# Designing an antibody Fv against lactoylglutathione lyase

Target, lactoylglutathione lyase from Pseudoalteromonas: MQVDDIRAFVPSKNYQQSQAFYKAFGFELTSVSDTLCLCESGECGFFLQDFYQPQLANNLMLQLSVLDIDEVYSQLRRLNDFNVKYSDITQKPWGKEFSLWGPAGELWQIIEFI

Starting Fv, with heavy (H:) and light (L:) chains each numbered sequentially: VH: EVQLVQSGAEVKKPGASVKVSCKASGYTFTFDDIYWVRQAPGQGLEWIGEIDPSDGKTNFNEKFKSRATLTVDTSTSTAYLELSSLRSEDTAVYYCARDIFLDYWGQGTLVTVSS VL: DIQMTQSPSSLSASVGDRVTITCKASQNIGRALAWFQQKPGKAPKGLIYSAFTLLSGVPSRFSGSGSGTDFTLTISSLQPEDFATYYCQQNFSYPYTFGQGTKVEIK

This is the structural model for those sequences.
């Protein structure tokens, strides 16, 4: 099996506000349609869709592996206008991590591996 | 600092209506939903509904849908709950709260329905 | 509607005790569960979202576990400020519903 890519479809409750959040968080957004955009950072990406069901949004969990978690945490603290929700950074045997909830409640596990 | 400041206590007769206000400050009002929750004396919490201030879209607990109206005034950053056809069992503290996490709550508005 | 049932409805405990509160959903809600603390005369305060994740600033003595239908809030060593009523809430589907509450009282 030869695979070129795999991408998740992330819901939004307010599509324009979610687009603004992910752009401010550091993703580059490319419109695919009026209801779908590609959010990219480096070679990684996901789709953001104008589709909301609480069953999906409040159960979705994604991992974002980062090189400098303290820098990412500092970036989120500067995004006050978006009412960002996140946990404290926790030390684990495999690295540092914290939780970030996106605007629709979608859960990101932000992790810096050892 | 985020604040949600609600209007004062109300006393109403059965069959009347009540309108509770919730003035928001310290954040961009249109970025987060406003939720309405009530608590009858000595009892638990009951979700009434929610409104998106950016477009006025609402979702309701079906129990309240025929009697409840949620509105916003973005020029004053204020949300409103109107509950009509009041009954004695509607006696409760009514709260507004911000976003899907209910992270900030108003101080509550006591509505007493008695004949 | 999804019913949320808490156990026990009340308990008496001493400072330093380990306290466990359970919450049962009438159907599978995955991890779409939050825990709230309410002190008398005050609005509720969020503690845990997504069943097990503490909101920033919540003391580490609080923990949440479970998924699907059975959920637990644990306070590992009860403090004087922890005497309150605790509510679970599902946000899996409309209408969002709360458990009936668990009152934690001083012994």
């Amino acid at each position: 099996m030869q695979v070129d890519d795999i991408r998740a479809f992330v819901p939004s409750k307010n599509y324009q506000q979610s687009q603004a959040f992910y752009k401010a968080f550091g993703f580059e957004l490319t419109s695919v349609s009026d209801t779908l955009c590609l959010c990219e950072s480096g070679e990684c990406g996901f789709f953001l869709q104008d589709f909301y069901q609480p069953q999906l949004a409040n159960n979705l969990m994604l991992q974002l592996s980062v090189l400098d978690i303290d820098e990412v945490y500092s970036q989120l603290r500067r995004l006050n206008d978006f009412n960002v929700k996140y946990s404290d950074i926790t030390q684990k045997p495999w690295g540092k991590e914290f939780s970030l909830w996106g605007p629709a409640g979608e859960l990101w596990q932000i992790i810096e591996f050892i | 600092e985020v604040q949600l400041v609600q209007s004062g206590a109300e006393v109403k007769k059965p069959g009347a209506s009540v309108k509770v206000s919730c003035k928001a400050s310290g954040y961009t009002f249109t970025f987060d939903d406003i939720y309405w929750v009530r608590q009858a004396p000595g009892q638990g919490l009951e979700w009434i509904g929610e409104i998106d201030p950016s477009d006025g879209k609402t979702n309701f607990n079906e129990k309240f849908k025929s009697r409840a109206t949620l509105t916003v005034d973005t020029s004053t950053s204020t949300a409103y709950l109107e509950l009509s056809s009041l009954r004695s069992e509607d006696t409760a503290v009514y709260y507004c709260a911000r976003d899907i996490f209910l992270d900030y709550w108003g101080q509550g508005t006591l509505v007493t329905v008695s004949s | 509607d999804i019913q949320m049932t808490q156990s026990p409805s009340s308990l008496s405990a001493s400072v330093g005790d380990r306290v466990t509160i359970t919450c049962k959903a009438s159907q599978n809600i995955g991890r779409a569960l939050a825990w709230f603390q309410q002190k008398p005369g005050k609005a509720p305060k969020g503690l845990i979202y997504s069943a097990f994740t503490l909101l920033s600033g919540v003391p580490s003595r609080f923990s949440g576990s479970g998924s699907g239908t059975d959920f637990t809030l644990t306070i590992s060593s009860l403090q004087p400020e922890d005497f309150a009523t605790y509510y679970c809430q599902q946000n899996f589907s409309y209408p969002y519903t709360f458990g009936q509450g668990t009152k934690v009282e001083i012994k």

All structures and binding outcomes here are computed predictions, not measurements.

## The light-chain loops

Problem: Step 1 changes L: alanine 32 to glycine and L: tyrosine 94 to phenylalanine. The old residues rest against target Asn58 and Pro54, respectively. How does this compare with the parent, the best design so far?

Solution: It scores far below the parent and yields no reliable pose. Glycine may loosen the loop and remove a useful methyl group, but either change could be responsible.

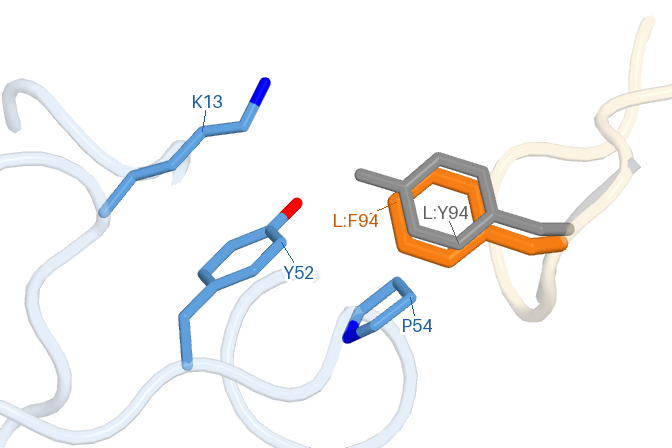
L: tyrosine 94 to phenylalanine near target Lys13, Tyr52 and Pro54, with the old side chain gray, the new one orange and the target blue. Only one of the repeated predictions is pictured each time, with dashes for its possible hydrogen bonds; the discussion ignores those that don't recur across predictions.

Problem: Step 2 changes L: threonine 53 to valine and L: serine 93 to asparagine. The threonine contacts target Trp101, while the serine grazes Pro54 and Gln55. What happens?

Solution: The pair is expected to enhance affinity and becomes the parent. L:Val53 touches target Ser99 as well as Trp101, and L:Asn93 packs against and hydrogen-bonds to Gln55. A nonpolar group beside the indole and a longer polar reach could both help.

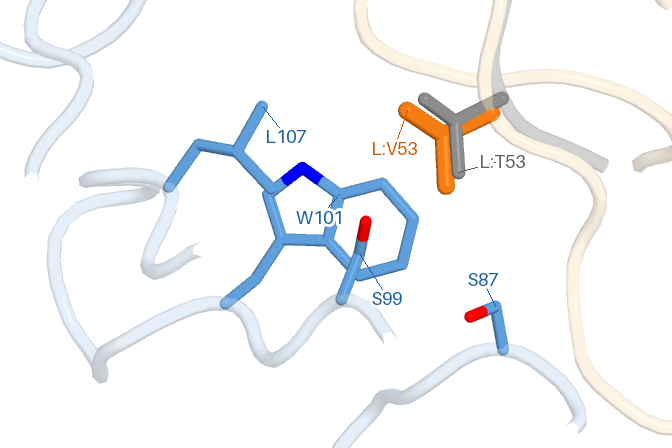
L: threonine 53 to valine, with target Ser87, Ser99, Trp101 and Leu107.

Problem: L:Ala32 meets target Asn58, and L:Phe52 skims Met61, Leu107 and Gln109. How does step 3 fare with L: alanine 32 to phenylalanine and L: phenylalanine 52 to tyrosine?

Solution: It scores far below the parent, and the complex cannot be placed with confidence. A ring may not fit where alanine sits, although the added hydroxyl is also a suspect.

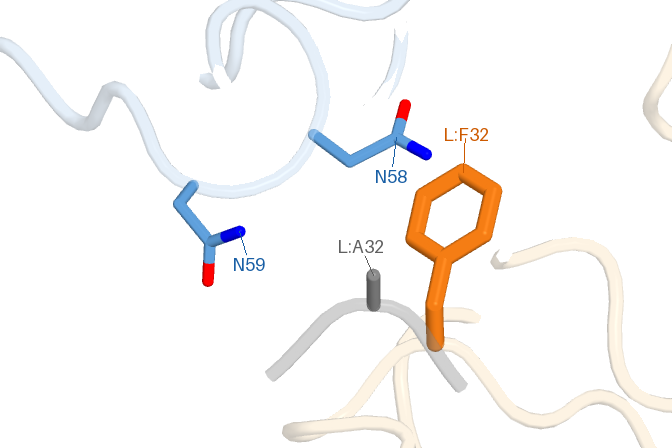
L: alanine 32 to phenylalanine beside target Asn58 and Asn59.

Problem: Step 4 changes L: arginine 31 to tyrosine and L: asparagine 93 to serine. The arginine's backbone bonds to target Asn59, and the asparagine bonds to Gln55. What follows?

Solution: Predicted affinity is about unchanged, so the parent stays. L:Tyr31 keeps the backbone bond and contacts target Met61, perhaps offsetting the bond that L:Ser93 gives up.

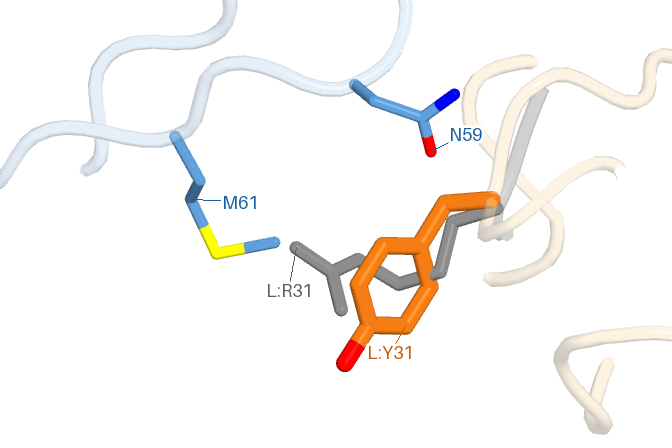
L: arginine 31 to tyrosine, with target Asn59 and Met61.

## CDR-H1, CDR-H3 and the contact with target Gln55

Problem: H:Phe31 lies against target Gln17, Asp81 and Phe82, while L:Phe92 covers Gln55 and shares a backbone hydrogen bond with it. What comes of step 5, H: phenylalanine 31 to histidine and L: phenylalanine 92 to isoleucine?

Solution: These changes are expected to reduce affinity sharply. H:His31 bonds to the backbone of target Asp81 but leaves Gln17 and Phe82, suggesting that nonpolar packing suits this spot better. L:Ile92 keeps both contacts, though its branched shape may fit less well.

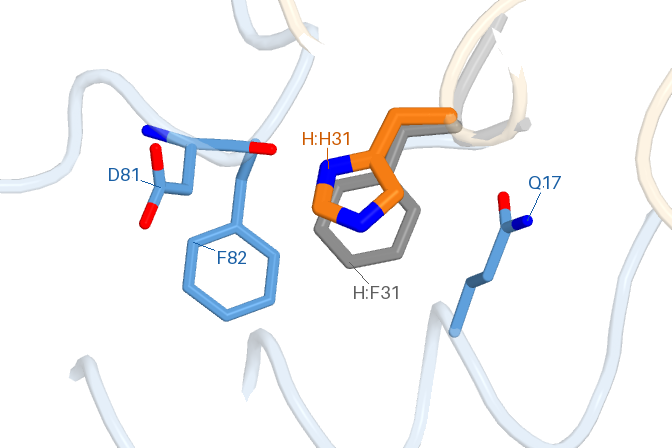
H: phenylalanine 31 to histidine, with target Gln17, Asp81 and Phe82.

Problem: Step 6 changes H: phenylalanine 31 to leucine and H: phenylalanine 101 to tyrosine. The first ring touches target Gln17, Asp81 and Phe82, the second Lys85 and Trp101. How does it score?

Solution: It scores below the parent. H:Leu31 loses target Phe82, while H:Tyr101 adds bonds to the backbone of Gly102 and Gly105. Those bonds may not repay the cost of stripping water from a hydroxyl.

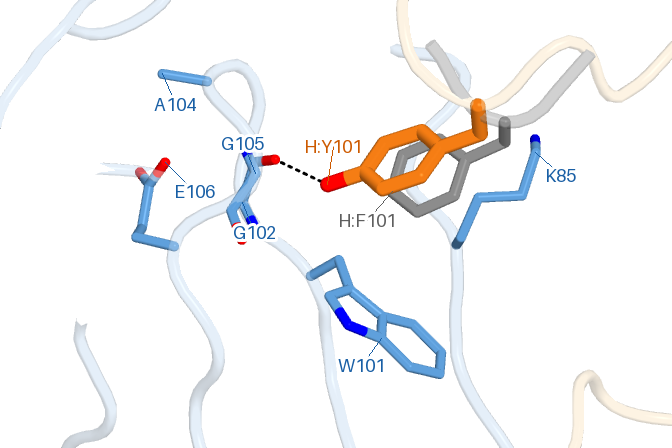
H: phenylalanine 101 to tyrosine, with target Lys85, Trp101, Gly102, Ala104, Gly105 and Glu106.

Problem: L:Gly30 only brushes target Asn59, and L:Phe92 holds Gln55. What does step 7 do with L: glycine 30 to aspartate and L: phenylalanine 92 to tyrosine?

Solution: The design falls far below the parent's score. L:Tyr92 retains its contacts and L:Asp30 meets target Asn59, but L:Ile29 loses its backbone bond to Asn59 and L:Ala32 leaves Asn58. The aspartate may displace CDR-L1, though the tyrosine could share the blame.

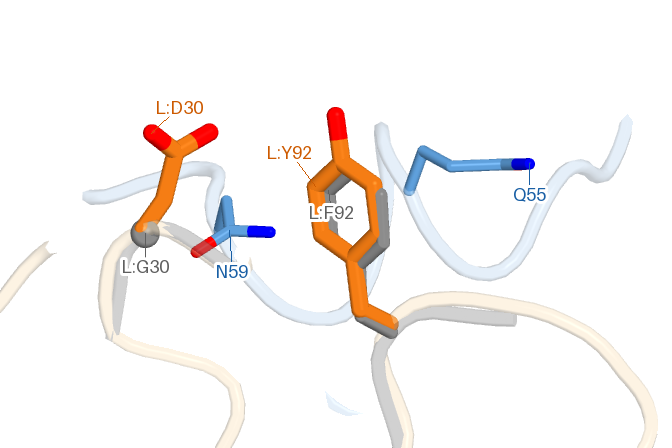
L: phenylalanine 92 to tyrosine and L: glycine 30 to aspartate, with target Gln55 and Asn59.

## CDR-L2 and the target strands

Problem: Step 8 changes H: aspartate 52 to serine and L: serine 50 to arginine. The aspartate hardly reaches target Asn14, and the serine hydrogen-bonds to Trp101. What is the effect?

Solution: The score stays about level, and the parent remains. H:Ser52 makes no lasting contact, while L:Arg50 bonds to the backbone of target Ala57, Asn58, Leu60 and Gly105. Burying a flexible, charged side chain may cost as much as these bonds return.

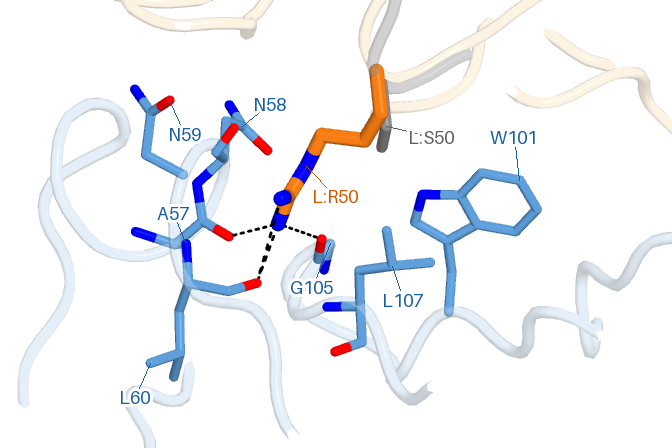
L: serine 50 to arginine, with target Ala57, Asn58, Asn59, Leu60, Trp101, Gly105 and Leu107.

Problem: L:Ser56 bonds to target Asp88 and the Tyr86 backbone and touches Ser87, while L:Asn93 bonds to Gln55. How does step 9 fare with L: serine 56 to aspartate and L: asparagine 93 to arginine?

Solution: It is expected to reduce affinity. L:Asp56 loses the serine's bonds and brings a negative charge near target Asp88, which probably repels it. L:Arg93 scarcely meets Gln55.

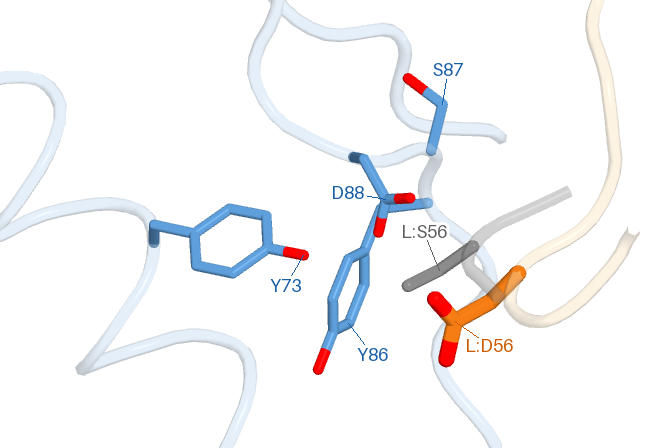
L: serine 56 to aspartate, with target Tyr73, Tyr86, Ser87 and Asp88.

Problem: Step 10 changes H: phenylalanine 101 to leucine and L: arginine 31 to isoleucine. The ring contacts target Lys85 and Trp101, and the arginine's backbone bonds to Asn59. What results?

Solution: The design scores above the parent and replaces it. H:Leu101 keeps both contacts, and L:Ile31 adds packing against target Asn59. H:Thr28 gains bonds to Asp81 and Asn83, and the Lys85 salt bridge passes from H:Asp103 to H:Asp32. The compact nonpolar pair may let the Fv settle more favorably.

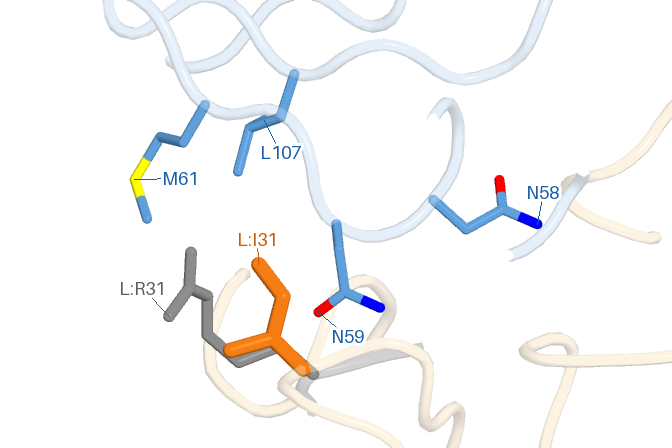
L: arginine 31 to isoleucine, with target Asn58, Asn59, Met61 and Leu107.

Problem: H:Tyr27 leans on target Asn83, and L:Leu55 on Trp101. What happens in step 11, with H: tyrosine 27 to lysine and L: leucine 55 to serine?

Solution: Little changes in predicted affinity, and the parent is kept. H:Lys27 just grazes target Asp81. L:Ser55 bonds to Lys85, whose salt bridge returns to H:Asp103, so new polar contacts may balance the lost packing.

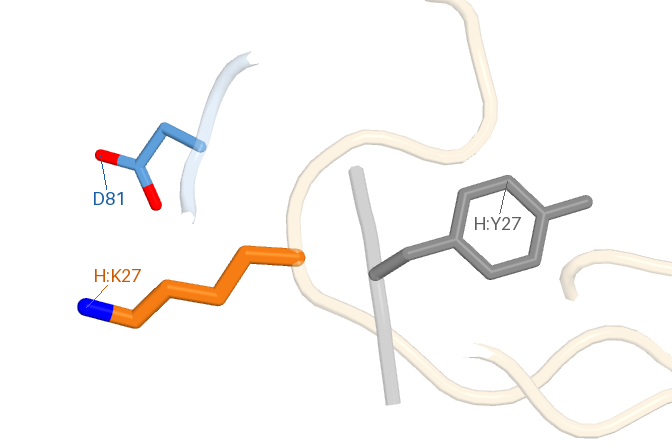
H: tyrosine 27 to lysine near target Asp81, with the old binder laid onto the new pose.

## Around target Asn14, Pro54 and Trp101

Problem: Step 12 changes H: aspartate 55 to asparagine and L: tyrosine 94 to leucine. The aspartate skims target Asn14, and the tyrosine rests on Pro54. How does it compare?

Solution: It roughly ties with the parent, which stays. H:Asn55 remains marginal and L:Leu94 has no stable contact, suggesting that this ring's touch on target Pro54 contributes little.

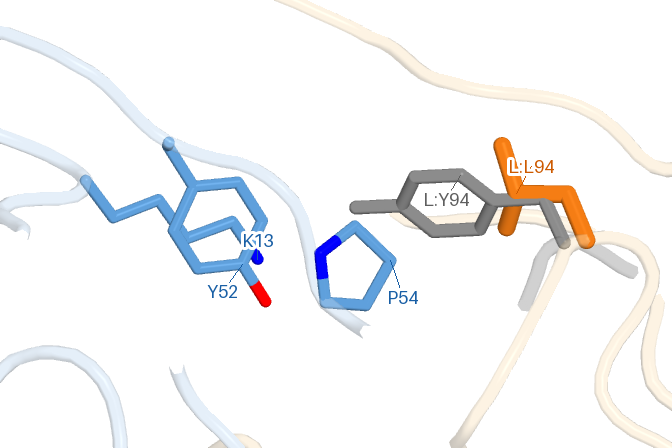
L: tyrosine 94 to leucine, with target Lys13, Tyr52 and Pro54.

Problem: H:Phe31 now contacts target Gln17 and Phe82, and L:Phe92 still holds Gln55. What does step 13 bring with H: phenylalanine 31 to isoleucine and L: phenylalanine 92 to glycine?

Solution: The pair scores below the parent. H:Ile31 loses target Gln17, H:Thr28 loses its bonds, and L:Gly92 keeps only the backbone bond to Gln55. Thinner packing at either site could explain the drop.

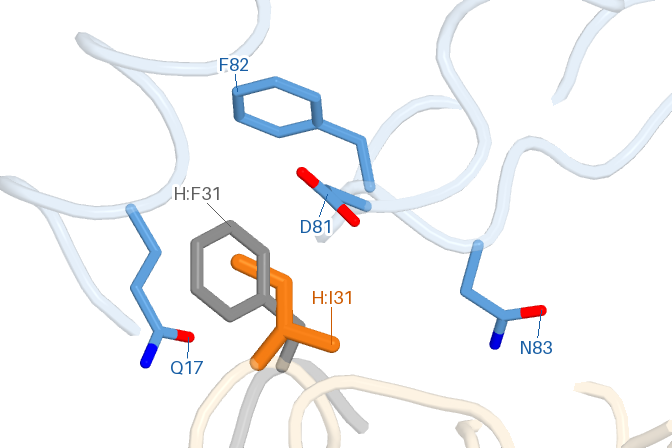
H: phenylalanine 31 to isoleucine, with target Gln17, Asp81, Phe82 and Asn83.

Problem: Step 14 changes L: tyrosine 49 to glutamate and L: phenylalanine 92 to leucine. The framework tyrosine lies against target Trp101, and the phenylalanine against Gln55. What is predicted?

Solution: The changes are expected to reduce affinity greatly. L:Glu49 still meets target Trp101, but a carboxylate is probably a poor partner for that ring. L:Leu92 touches Gln55 without the backbone bond.

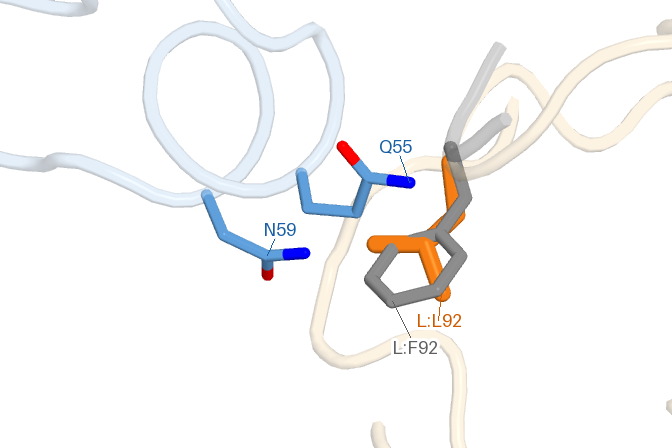
L: phenylalanine 92 to leucine, with target Gln55 and Asn59.

Problem: H:Ser54 hydrogen-bonds to target Asn14, and L:Val53 contacts Ser99 and Trp101. Where does step 15 land with H: serine 54 to glycine and L: valine 53 to isoleucine?

Solution: It scores about even with the parent and is not carried forward. H:Gly54 forfeits the bond, while L:Ile53 extends to target Leu107. The two effects may cancel, or both may be small.

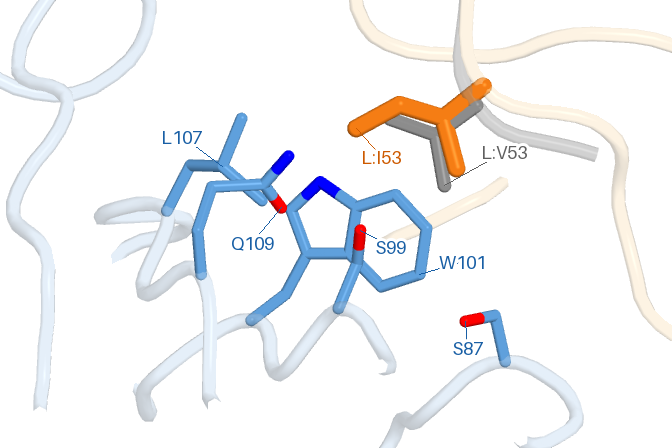
L: valine 53 to isoleucine, with target Ser87, Ser99, Trp101, Leu107 and Gln109.

## CDR-H1 and the facing light-chain loops

Problem: Step 16 changes H: aspartate 32 to asparagine and L: alanine 32 to histidine. The aspartate bonds to target Asn83 and pairs with Lys85, while the alanine contacts Asn58. What follows?

Solution: The score is far below the parent's, with no dependable pose. Removing the charge may hurt, but every replacement of L:Ala32 accompanies this result, suggesting a site sized for alanine.

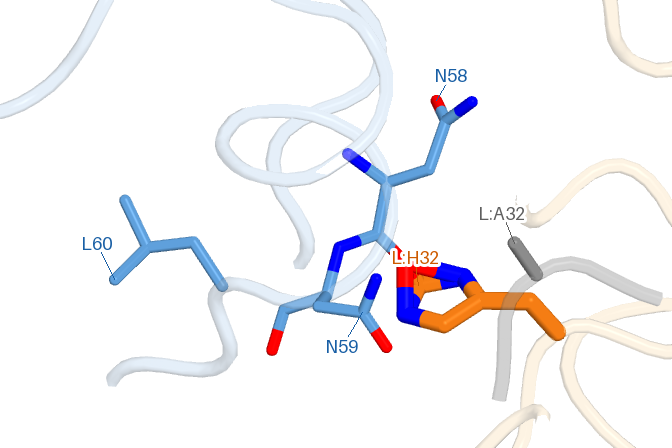
L: alanine 32 to histidine, with target Asn58, Asn59 and Leu60.

Problem: H:Phe31 touches target Gln17 and Phe82, and L:Tyr96 touches Pro54. How does step 17 fare with H: phenylalanine 31 to leucine and L: tyrosine 96 to phenylalanine?

Solution: The pair is expected to enhance affinity and is kept. Both new residues retain the same partners, so contacts do not explain the gain. Leucine's appearance here suggests that the tyrosine change may have caused the drop in step 6, though the parents differ.

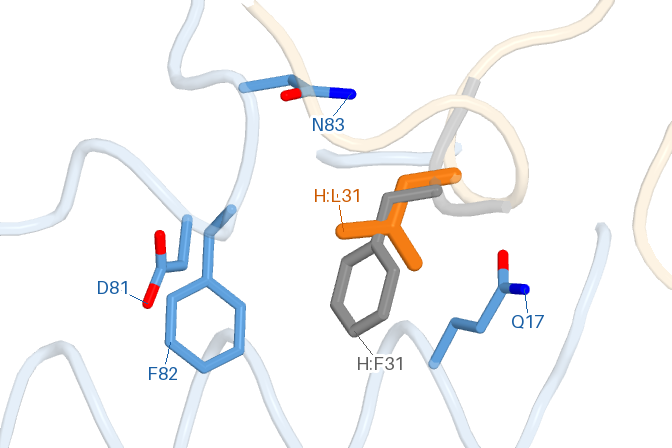
H: phenylalanine 31 to leucine, with target Gln17, Asp81, Phe82 and Asn83.

## The whole interface

The step 17 design is the best overall, scoring far above the start with a confidently predicted interface. It carries H:Leu31, H:Leu101, L:Ile31, L:Val53, L:Asn93 and L:Phe96.

Final Fv: VH: EVQLVQSGAEVKKPGASVKVSCKASGYTFTLDDIYWVRQAPGQGLEWIGEIDPSDGKTNFNEKFKSRATLTVDTSTSTAYLELSSLRSEDTAVYYCARDILLDYWGQGTLVTVSS VL: DIQMTQSPSSLSASVGDRVTITCKASQNIGIALAWFQQKPGKAPKGLIYSAFVLLSGVPSRFSGSGSGTDFTLTISSLQPEDFATYYCQQNFNYPFTFGQGTKVEIK

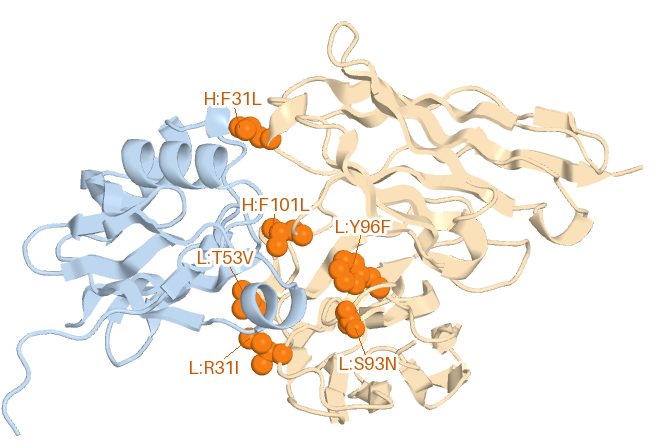
The final complex, with the target pale blue, the binder pale orange and side chains that differ from the start as orange spheres.

Changes come in pairs, so individual preferences are inferences. The predictions favor nonpolar or aromatic cover for target Trp101 from L:Tyr49, L:Val53 and H:Leu101, and leucine at H:31 against Gln17 and Phe82. Along the target's Pro54 to Asn59 stretch, they favor L:Ile31, L:Ala32, L:Phe92, L:Asn93 and L:Phe96, supported by backbone hydrogen bonds. The target's charges keep complementary partners throughout the final model: H:Asp33 and H:Glu50 for Lys13, H:Asp32 for Lys85, and the neutral donor L:Ser56 for Asp88.

The predictions argue against replacing L:Ala32 or L:Phe92, placing acids at L:30, L:49 or L:56, and trading nonpolar packing for extra hydrogen bonds at H:31 or H:101.